# Mutating a minibinder against RNA-binding protein S4

The starting design is an 89-residue helical minibinder that sits against its target mainly through helix 1. The target is RNA-binding protein S4 from Actinomycetota, or possibly one domain of it.

Target sequence: MRDIEVGAGGIRLGQLLKLADLVETGGDAKELIADGEVRVNGEVERRRGRQLVRGDVVALGGRRCRVA

Starting design: SREEEERRAAGRVIIRLVNAAGLAPEEAERLYERAARKIRRLRPKDPKRALRQLKRLLRRLRRGEVSPEEAIREMLRILDENGDPNAEQ

Folding the sequences together gives this model.
């Protein structure tokens, strides 16, 4: 599981997926999140704008990363 | 390009298939990595065919018409069959 460093202001879920290279485009992130394929801390998250904080774990298709 | 768009769409279906297979995290990661490598080798004119086949497979898996193990084997077969012709020798 990789740590993805973010600024003090945190990061939105859709932005994290792109930053971590879990998706290639914002459109892919939007589609996969809306369809319930993304989990945050083990729970399905359907909002692309979900604000993430340090320690949050994001999972997609077997890959995981942690906000650092 | 249209081919890159179709390849990305196939990648999204693979993500959904891996999620639906219900594997342990480490197994899911390995499967995804294997499938992603095969997606990069899809023939330029055949990503659309692979995409249709993968979408059909996903529907069957979600309906319980195939087992997770069968779905994984078929997914990899679809990717291999639509891959670089040199790999078919």
């Amino acid at each position: 599981m990789r740590d993805i460093e973010v600024g003090a202001g945190g990061i939105r879920l859709g932005q994290l997926l792109k930053l971590a290279d879990l998706v290639e485009t914002g459109g892919d992130a939007k589609e996969l999140i809306a369809d319930g394929e993304v989990r945050v801390n083990g729970e399905v998250e359907r909002r692309r704008g979900r604000q993430l904080v340090r320690g949050d774990v994001v999972a997609l298709g077997g890959r995981r990363c942690r906000v650092a | 390009s249209r081919e890159e768009e179709e390849r990305r769409a196939a990648g999204r279906v693979i993500i959904r298939l891996v999620n639906a297979a219900g594997l342990a995290p480490e197994e899911a990661e390995r499967l995804y990595e294997r499938a992603a490598r095969k997606i990069r080798r899809l023939r330029p004119k055949d990503p659309k065919r692979a995409l249709r086949q993968l979408k059909r497979l996903l529907r069957r898996l979600r309906r319980g018409e195939v087992s997770p193990e069968e779905a994984i084997r078929e997914m990899l077969r679809i990717l291999d069959e639509n891959g670089d012709p040199n790999a078919e020798q």

On helix 1, the binder's R8 forms a salt bridge with target E24, R12 with target D28 and E31, and R16 with target E31, D35 and E37. Binder I15 rests on target L32 and L60, V18 lies against target G61, and N19 hydrogen-bonds to target E37 and G61. From helices 2 and 3, binder Y32 meets target R63 and binder R62 pairs with target E37.

All structures here are predicted, and every outcome is computed from them rather than measured. Each mutant is built on and compared with the incumbent, the best design so far.

## R16->I

Binder R16, on helix 1, bridges to the target's E31, D35 and E37. With isoleucine there, predicted binding is greatly reduced, and the starting design stays. No reliable pose emerges, probably because a short hydrocarbon side chain offers nothing to this cluster of carboxylates.

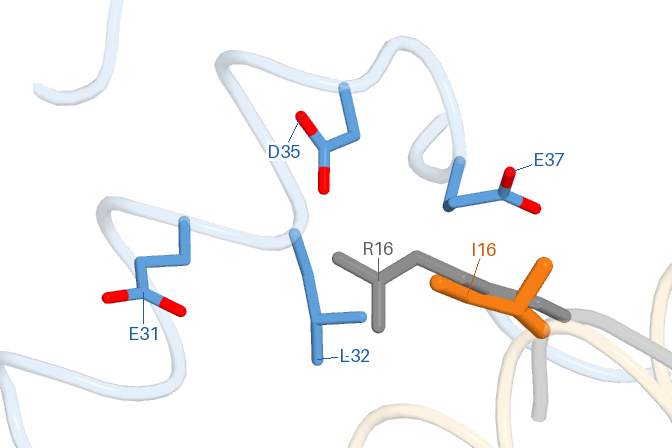
R16->I, with the old side chain gray, the new one orange, and target E31, L32, D35 and E37 blue. Only one of the repeated predictions is pictured each time, with dashes for its possible hydrogen bonds; the discussion ignores those that don't recur across predictions.

## I15->Q + R16->V

Binder I15 covers the target's L32 and L60, while its neighbour R16 serves the acidic cluster. This mutant scores far below the incumbent, and its placement is uncertain. It plausibly loses both hydrophobic packing and charge pairing, though the two costs cannot be separated.

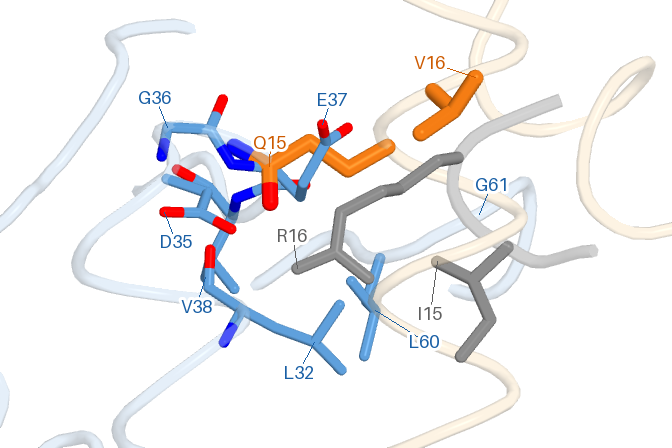
I15->Q + R16->V laid onto the earlier design's pose, near target residues including L32, D35, E37 and L60.

## R8->Y

On helix 1, binder R8 leans on target E24 and pairs with its charge. Tyrosine is predicted to be very damaging. The model cannot settle on a pose, and a neutral aromatic ring is presumably a poor substitute for arginine beside an acid.

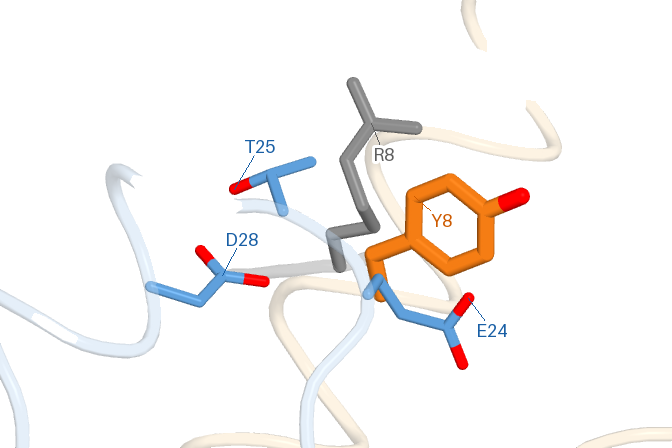
R8->Y beside target E24, T25 and D28.

## I39->A

Binder I39 belongs to helix 2 and has no consistent contact with the target. The predicted effect of alanine is positive, making this mutant the incumbent. A39 does not engage the target either, so contacts do not explain the gain. A smaller side chain might let the binder's helices settle differently.

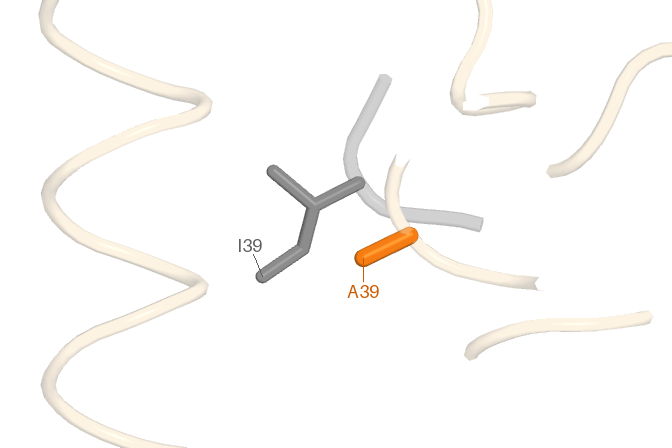
I39->A, with no target residue close enough to draw.

## R8->E

This mutation reverses the charge of binder R8, the partner of target E24. Predicted binding is sharply reduced, and the I39->A incumbent stands. There is no dependable pose to inspect, but repulsion between the new glutamate and the acidic surface is a likely cause.

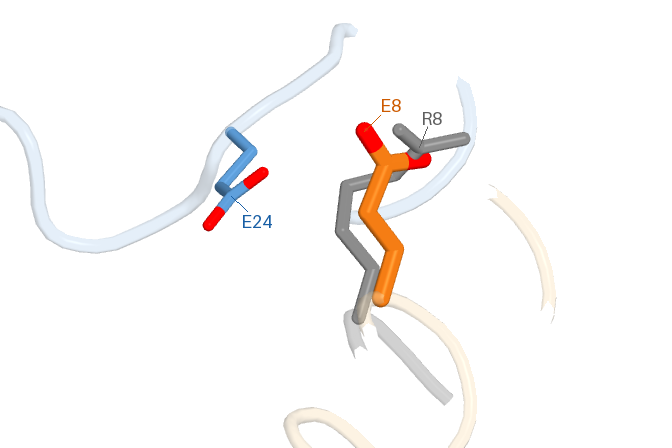
R8->E next to target E24.

## E26->F + E29->A

Both glutamates lie on binder helix 2, where E26 has no lasting target contact and E29 rests against target G62. The predicted effect is strongly negative. The complex becomes uncertain, and either the shortened side chain at 29 or the bulky ring at 26 could be responsible.

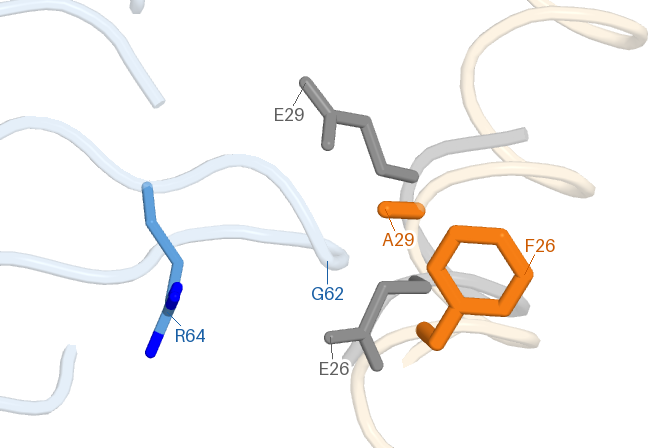
E26->F + E29->A with target G62 and R64.

## P25->G

Binder P25, on helix 2, only grazes the target's loop residue G62. The glycine mutant scores far below the incumbent. G25 still grazes that residue, while binder A28 gains contact with it and binder E29 with target R63. Those added contacts do not explain the loss; glycine may loosen a backbone that proline holds rigid.

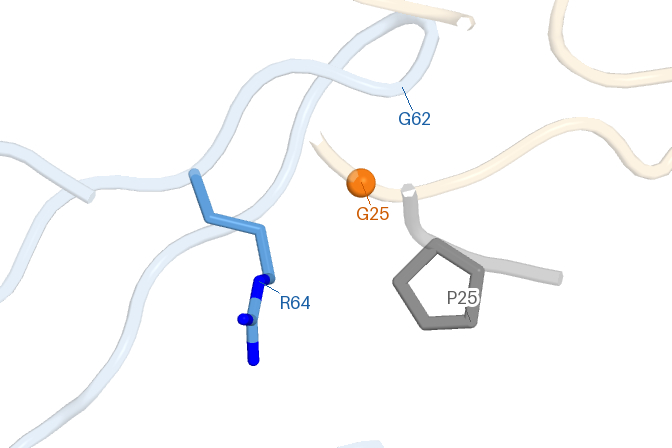
P25->G near target G62 and R64.

## R16->H + Y32->W

Binder R16 pairs with target E31, D35 and E37, and binder Y32 on helix 2 lies against target R63. Together the mutations are predicted to be highly damaging, with no trustworthy pose. Histidine is shorter than arginine and mostly neutral, so lost salt bridges are plausible, although the larger tryptophan may also contribute.

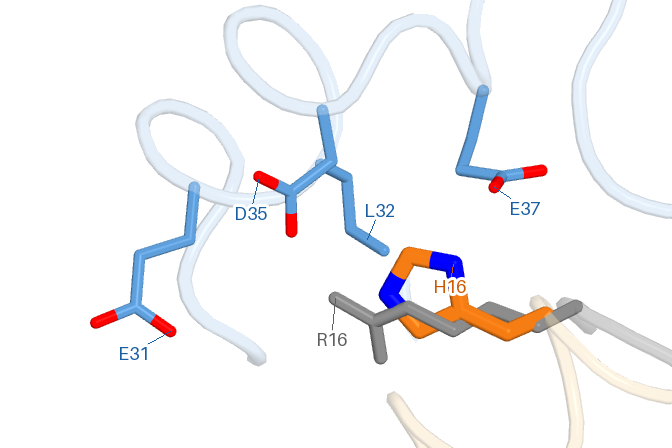
R16->H among target E31, L32, D35 and E37.

## R8->K

Lysine replaces binder R8, which contacts target E24 and forms a salt bridge with it. Predicted binding is much reduced. K8 keeps both interactions, so the contacts give no clear reason. Arginine's longer reach and flat, hydrogen-bonding guanidinium group may matter beyond the charge itself.

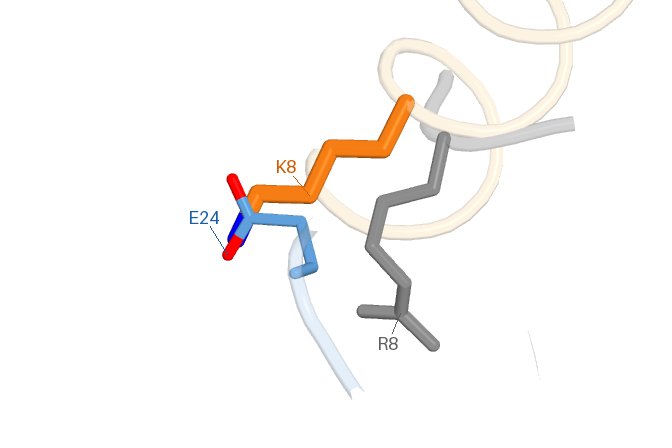
R8->K facing target E24.

## R8->S + R12->I

These binder arginines sit a turn apart on helix 1, R8 pairing with target E24 and R12 with target D28 and E31. The mutant scores below the incumbent and is dropped. S8 just brushes target E24 and D28, and I12 lies against target D28 and L32, with the salt bridges at both positions gone. The loss is milder than for the single R8 mutants, perhaps because isoleucine's packing partly compensates.

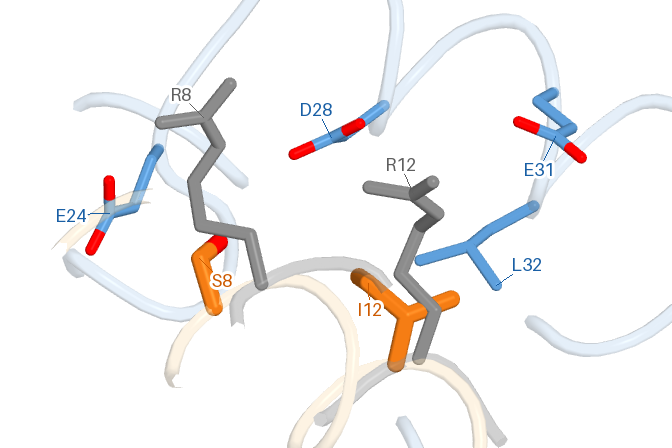
R8->S + R12->I with target E24, D28, E31 and L32.

## A10->V + P47->L

Neither binder A10 on helix 1 nor P47 on helix 3 touches the target consistently. Predicted binding is improved, and both mutations join I39->A in the incumbent. The new residues also stay off the interface, but binder R8 gains packing against target T25 and a salt bridge with D28. A small adjustment of the helices could be the cause, and neither mutation can be credited alone.

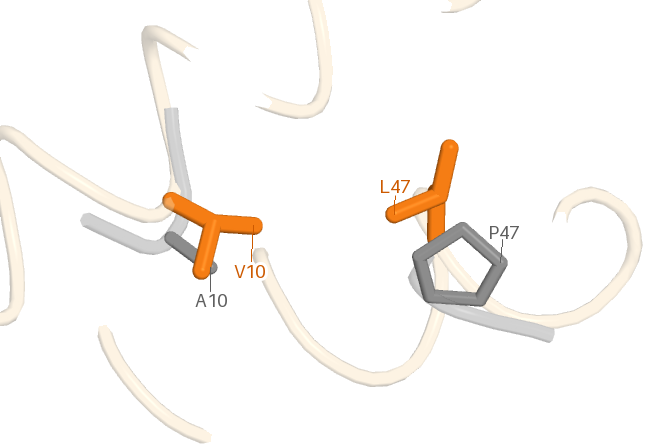
A10->V + P47->L, with no target residue within drawing range.

## E29->Q

In the incumbent, binder E29 on helix 2 makes only glancing contact with target G62. Its neutral counterpart, glutamine, has a strongly negative predicted effect. Q29 touches G62 just as lightly, leaving the result unexplained by contacts. The charge might help stabilize the binder itself.

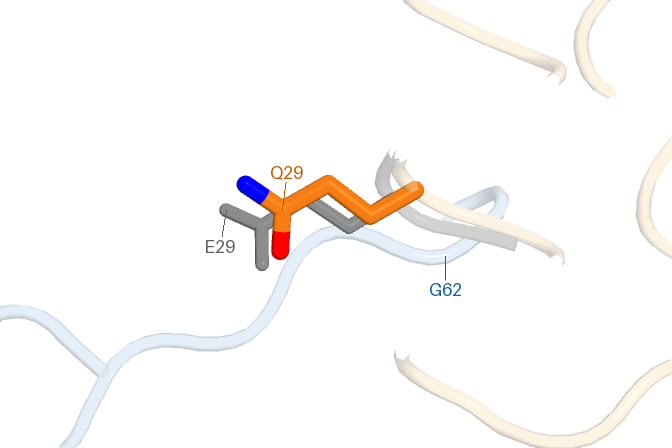
E29->Q beside target G62.

## E4->R

Binder E4 sits early in helix 1 without a regular partner on the target. Arginine is predicted to be advantageous and is carried forward. R4 only skims target E24, so the likely benefit is electrostatic: a positive charge replaces a negative one near an acidic patch.

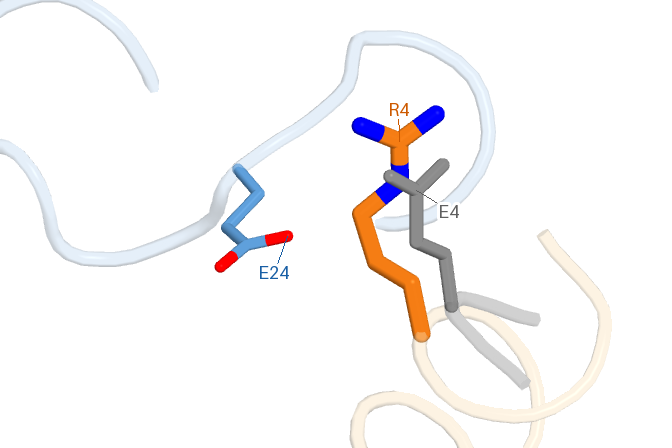
E4->R near target E24.

## R16->V + P25->E

Binder R16 holds its salt bridges to target E31, D35 and E37, while binder P25 lightly touches target G62 and R64. The pair scores far below the incumbent and yields no convincing pose. This fits the other R16 replacements, though losing the proline may add to the cost.

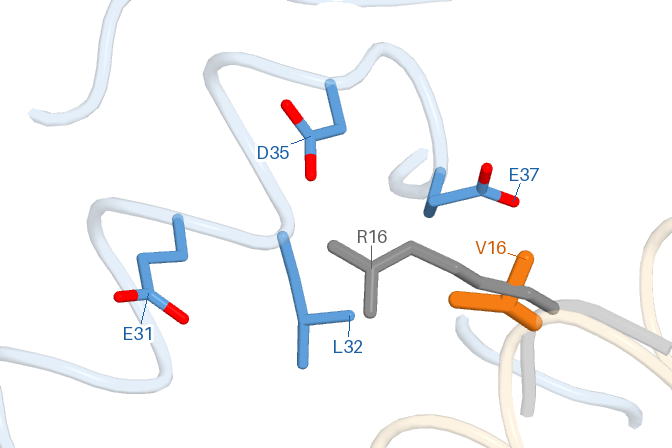
R16->V with target E31, L32, D35 and E37.

## R34->E + K45->S

Binder R34 on helix 2 and K45 on helix 3 both lack stable target contacts. Predicted binding is essentially unchanged, so the incumbent stays. Neither replacement engages the target, although binder R4 now forms a salt bridge with target E24. Positive charge seems to matter mainly where it faces the target.

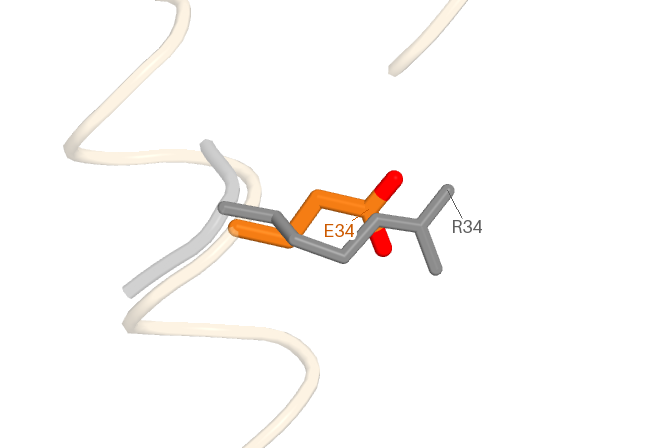
R34->E, with no target residue near enough to show.

## V18->S

On helix 1, binder V18 sits against the target's loop residue G61. Serine has a large negative predicted effect, and the binder's position becomes ill-defined. Glycine leaves its backbone exposed, and valine's branched nonpolar side chain probably covers it better than a small polar one.

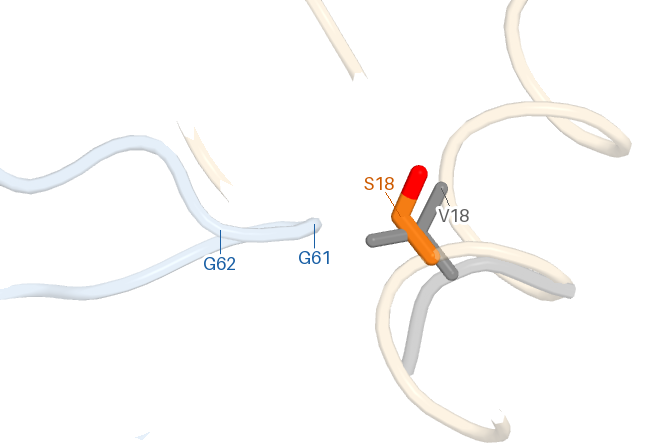
V18->S beside target G61 and G62.

## R63->A

The binder's own R63, on helix 3, has no persistent target contact. Alanine is predicted to be tolerated, scoring about level with the incumbent, and is not kept. A63 stays off the interface, and the bridge from binder R4 to target E24 appears again. The arginine at 63 looks dispensable.

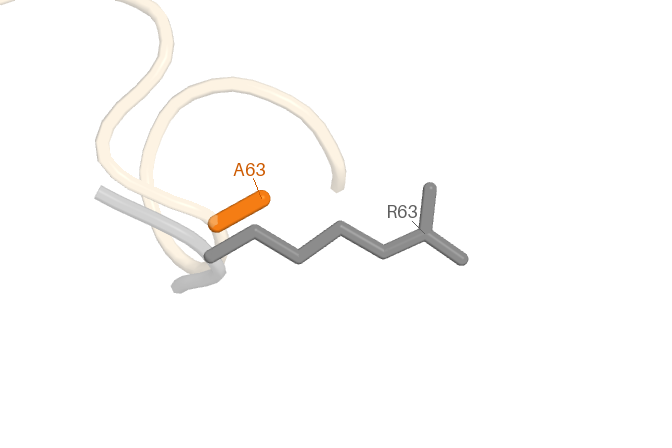
Binder R63->A, with no target residue close enough to appear.

## R59->S

Binder R59 is another helix 3 arginine without a consistent target partner. Serine leaves predicted binding about unchanged, and the incumbent is retained. S59 finds no partner either, while binder R4 pairs with target E24 and binder P25 settles against target R64. Extra contacts at the rim apparently need not improve the prediction.

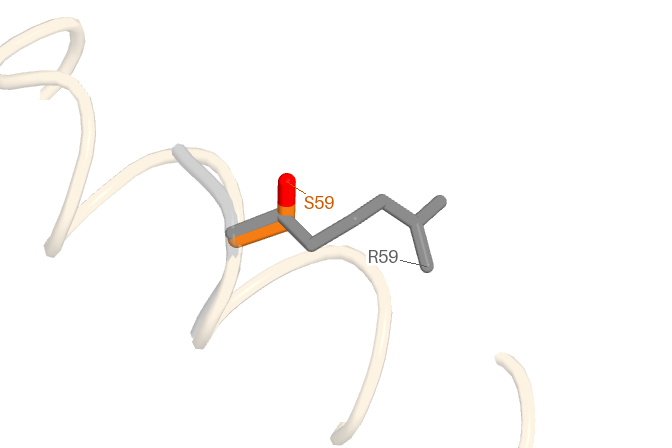
R59->S, with no target residue in drawing range.

## R8->K + P25->H

Binder R8 now lies against target E24 and T25 and bridges to D28, and binder P25 brushes target G62 and R64. This combination is predicted to be severely damaging and is discarded. No clear pose results. Both positions are sensitive when mutated alone, so either change could account for it.

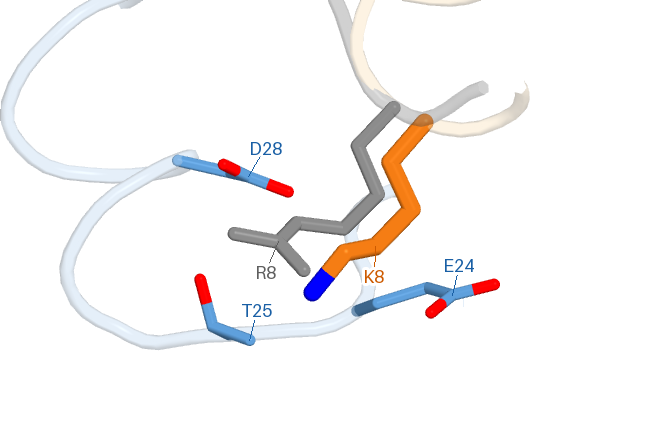
R8->K with target E24, T25 and D28.

## The final design: E4->R + A10->V + I39->A + P47->L

The best design overall scores far above the start, and its interface is predicted with confidence.

Final sequence: SREREERRAVGRVIIRLVNAAGLAPEEAERLYERAARKARRLRPKDLKRALRQLKRLLRRLRRGEVSPEEAIREMLRILDENGDPNAEQ

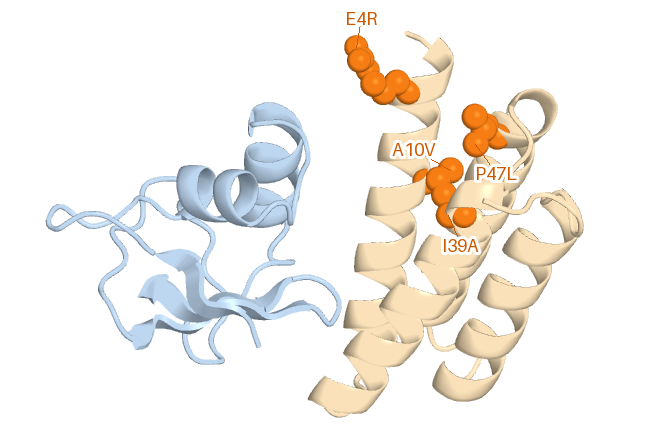
The whole final complex, with the target pale blue, the binder pale orange and the side chains that differ from the start as orange spheres.

## What this target wants from a binder

The predictions favor a helix that presents arginines at binder positions 8, 12 and 16 to the target's acidic run of E24, D28, E31, D35 and E37. Single mutants support this at 8, where even lysine falls short, and at 16; position 12 is changed only in a pair. Arginine is also favored over glutamate at binder position 4.

Beside those charges, the predictions favor nonpolar side chains: binder V18 against target G61 and, on less direct evidence, I15 against target L32 and L60. Binder N19 hydrogen-bonds to the target's E37 side chain and the backbone of E37 and G61, binder Y32 rests on target R63, and binder R62 pairs with target E37. None of these last residues is mutated alone, so their importance is inferred from the modelled structure.

Changes off the interface can help, as with I39->A and the pair A10->V + P47->L, while the basic residues at binder positions 34, 45, 59 and 63 appear replaceable. The predictions argue against replacing the interface arginines of helix 1, making its hydrophobic patch polar, or disturbing binder P25 and E29, which are sensitive despite their faint target contacts.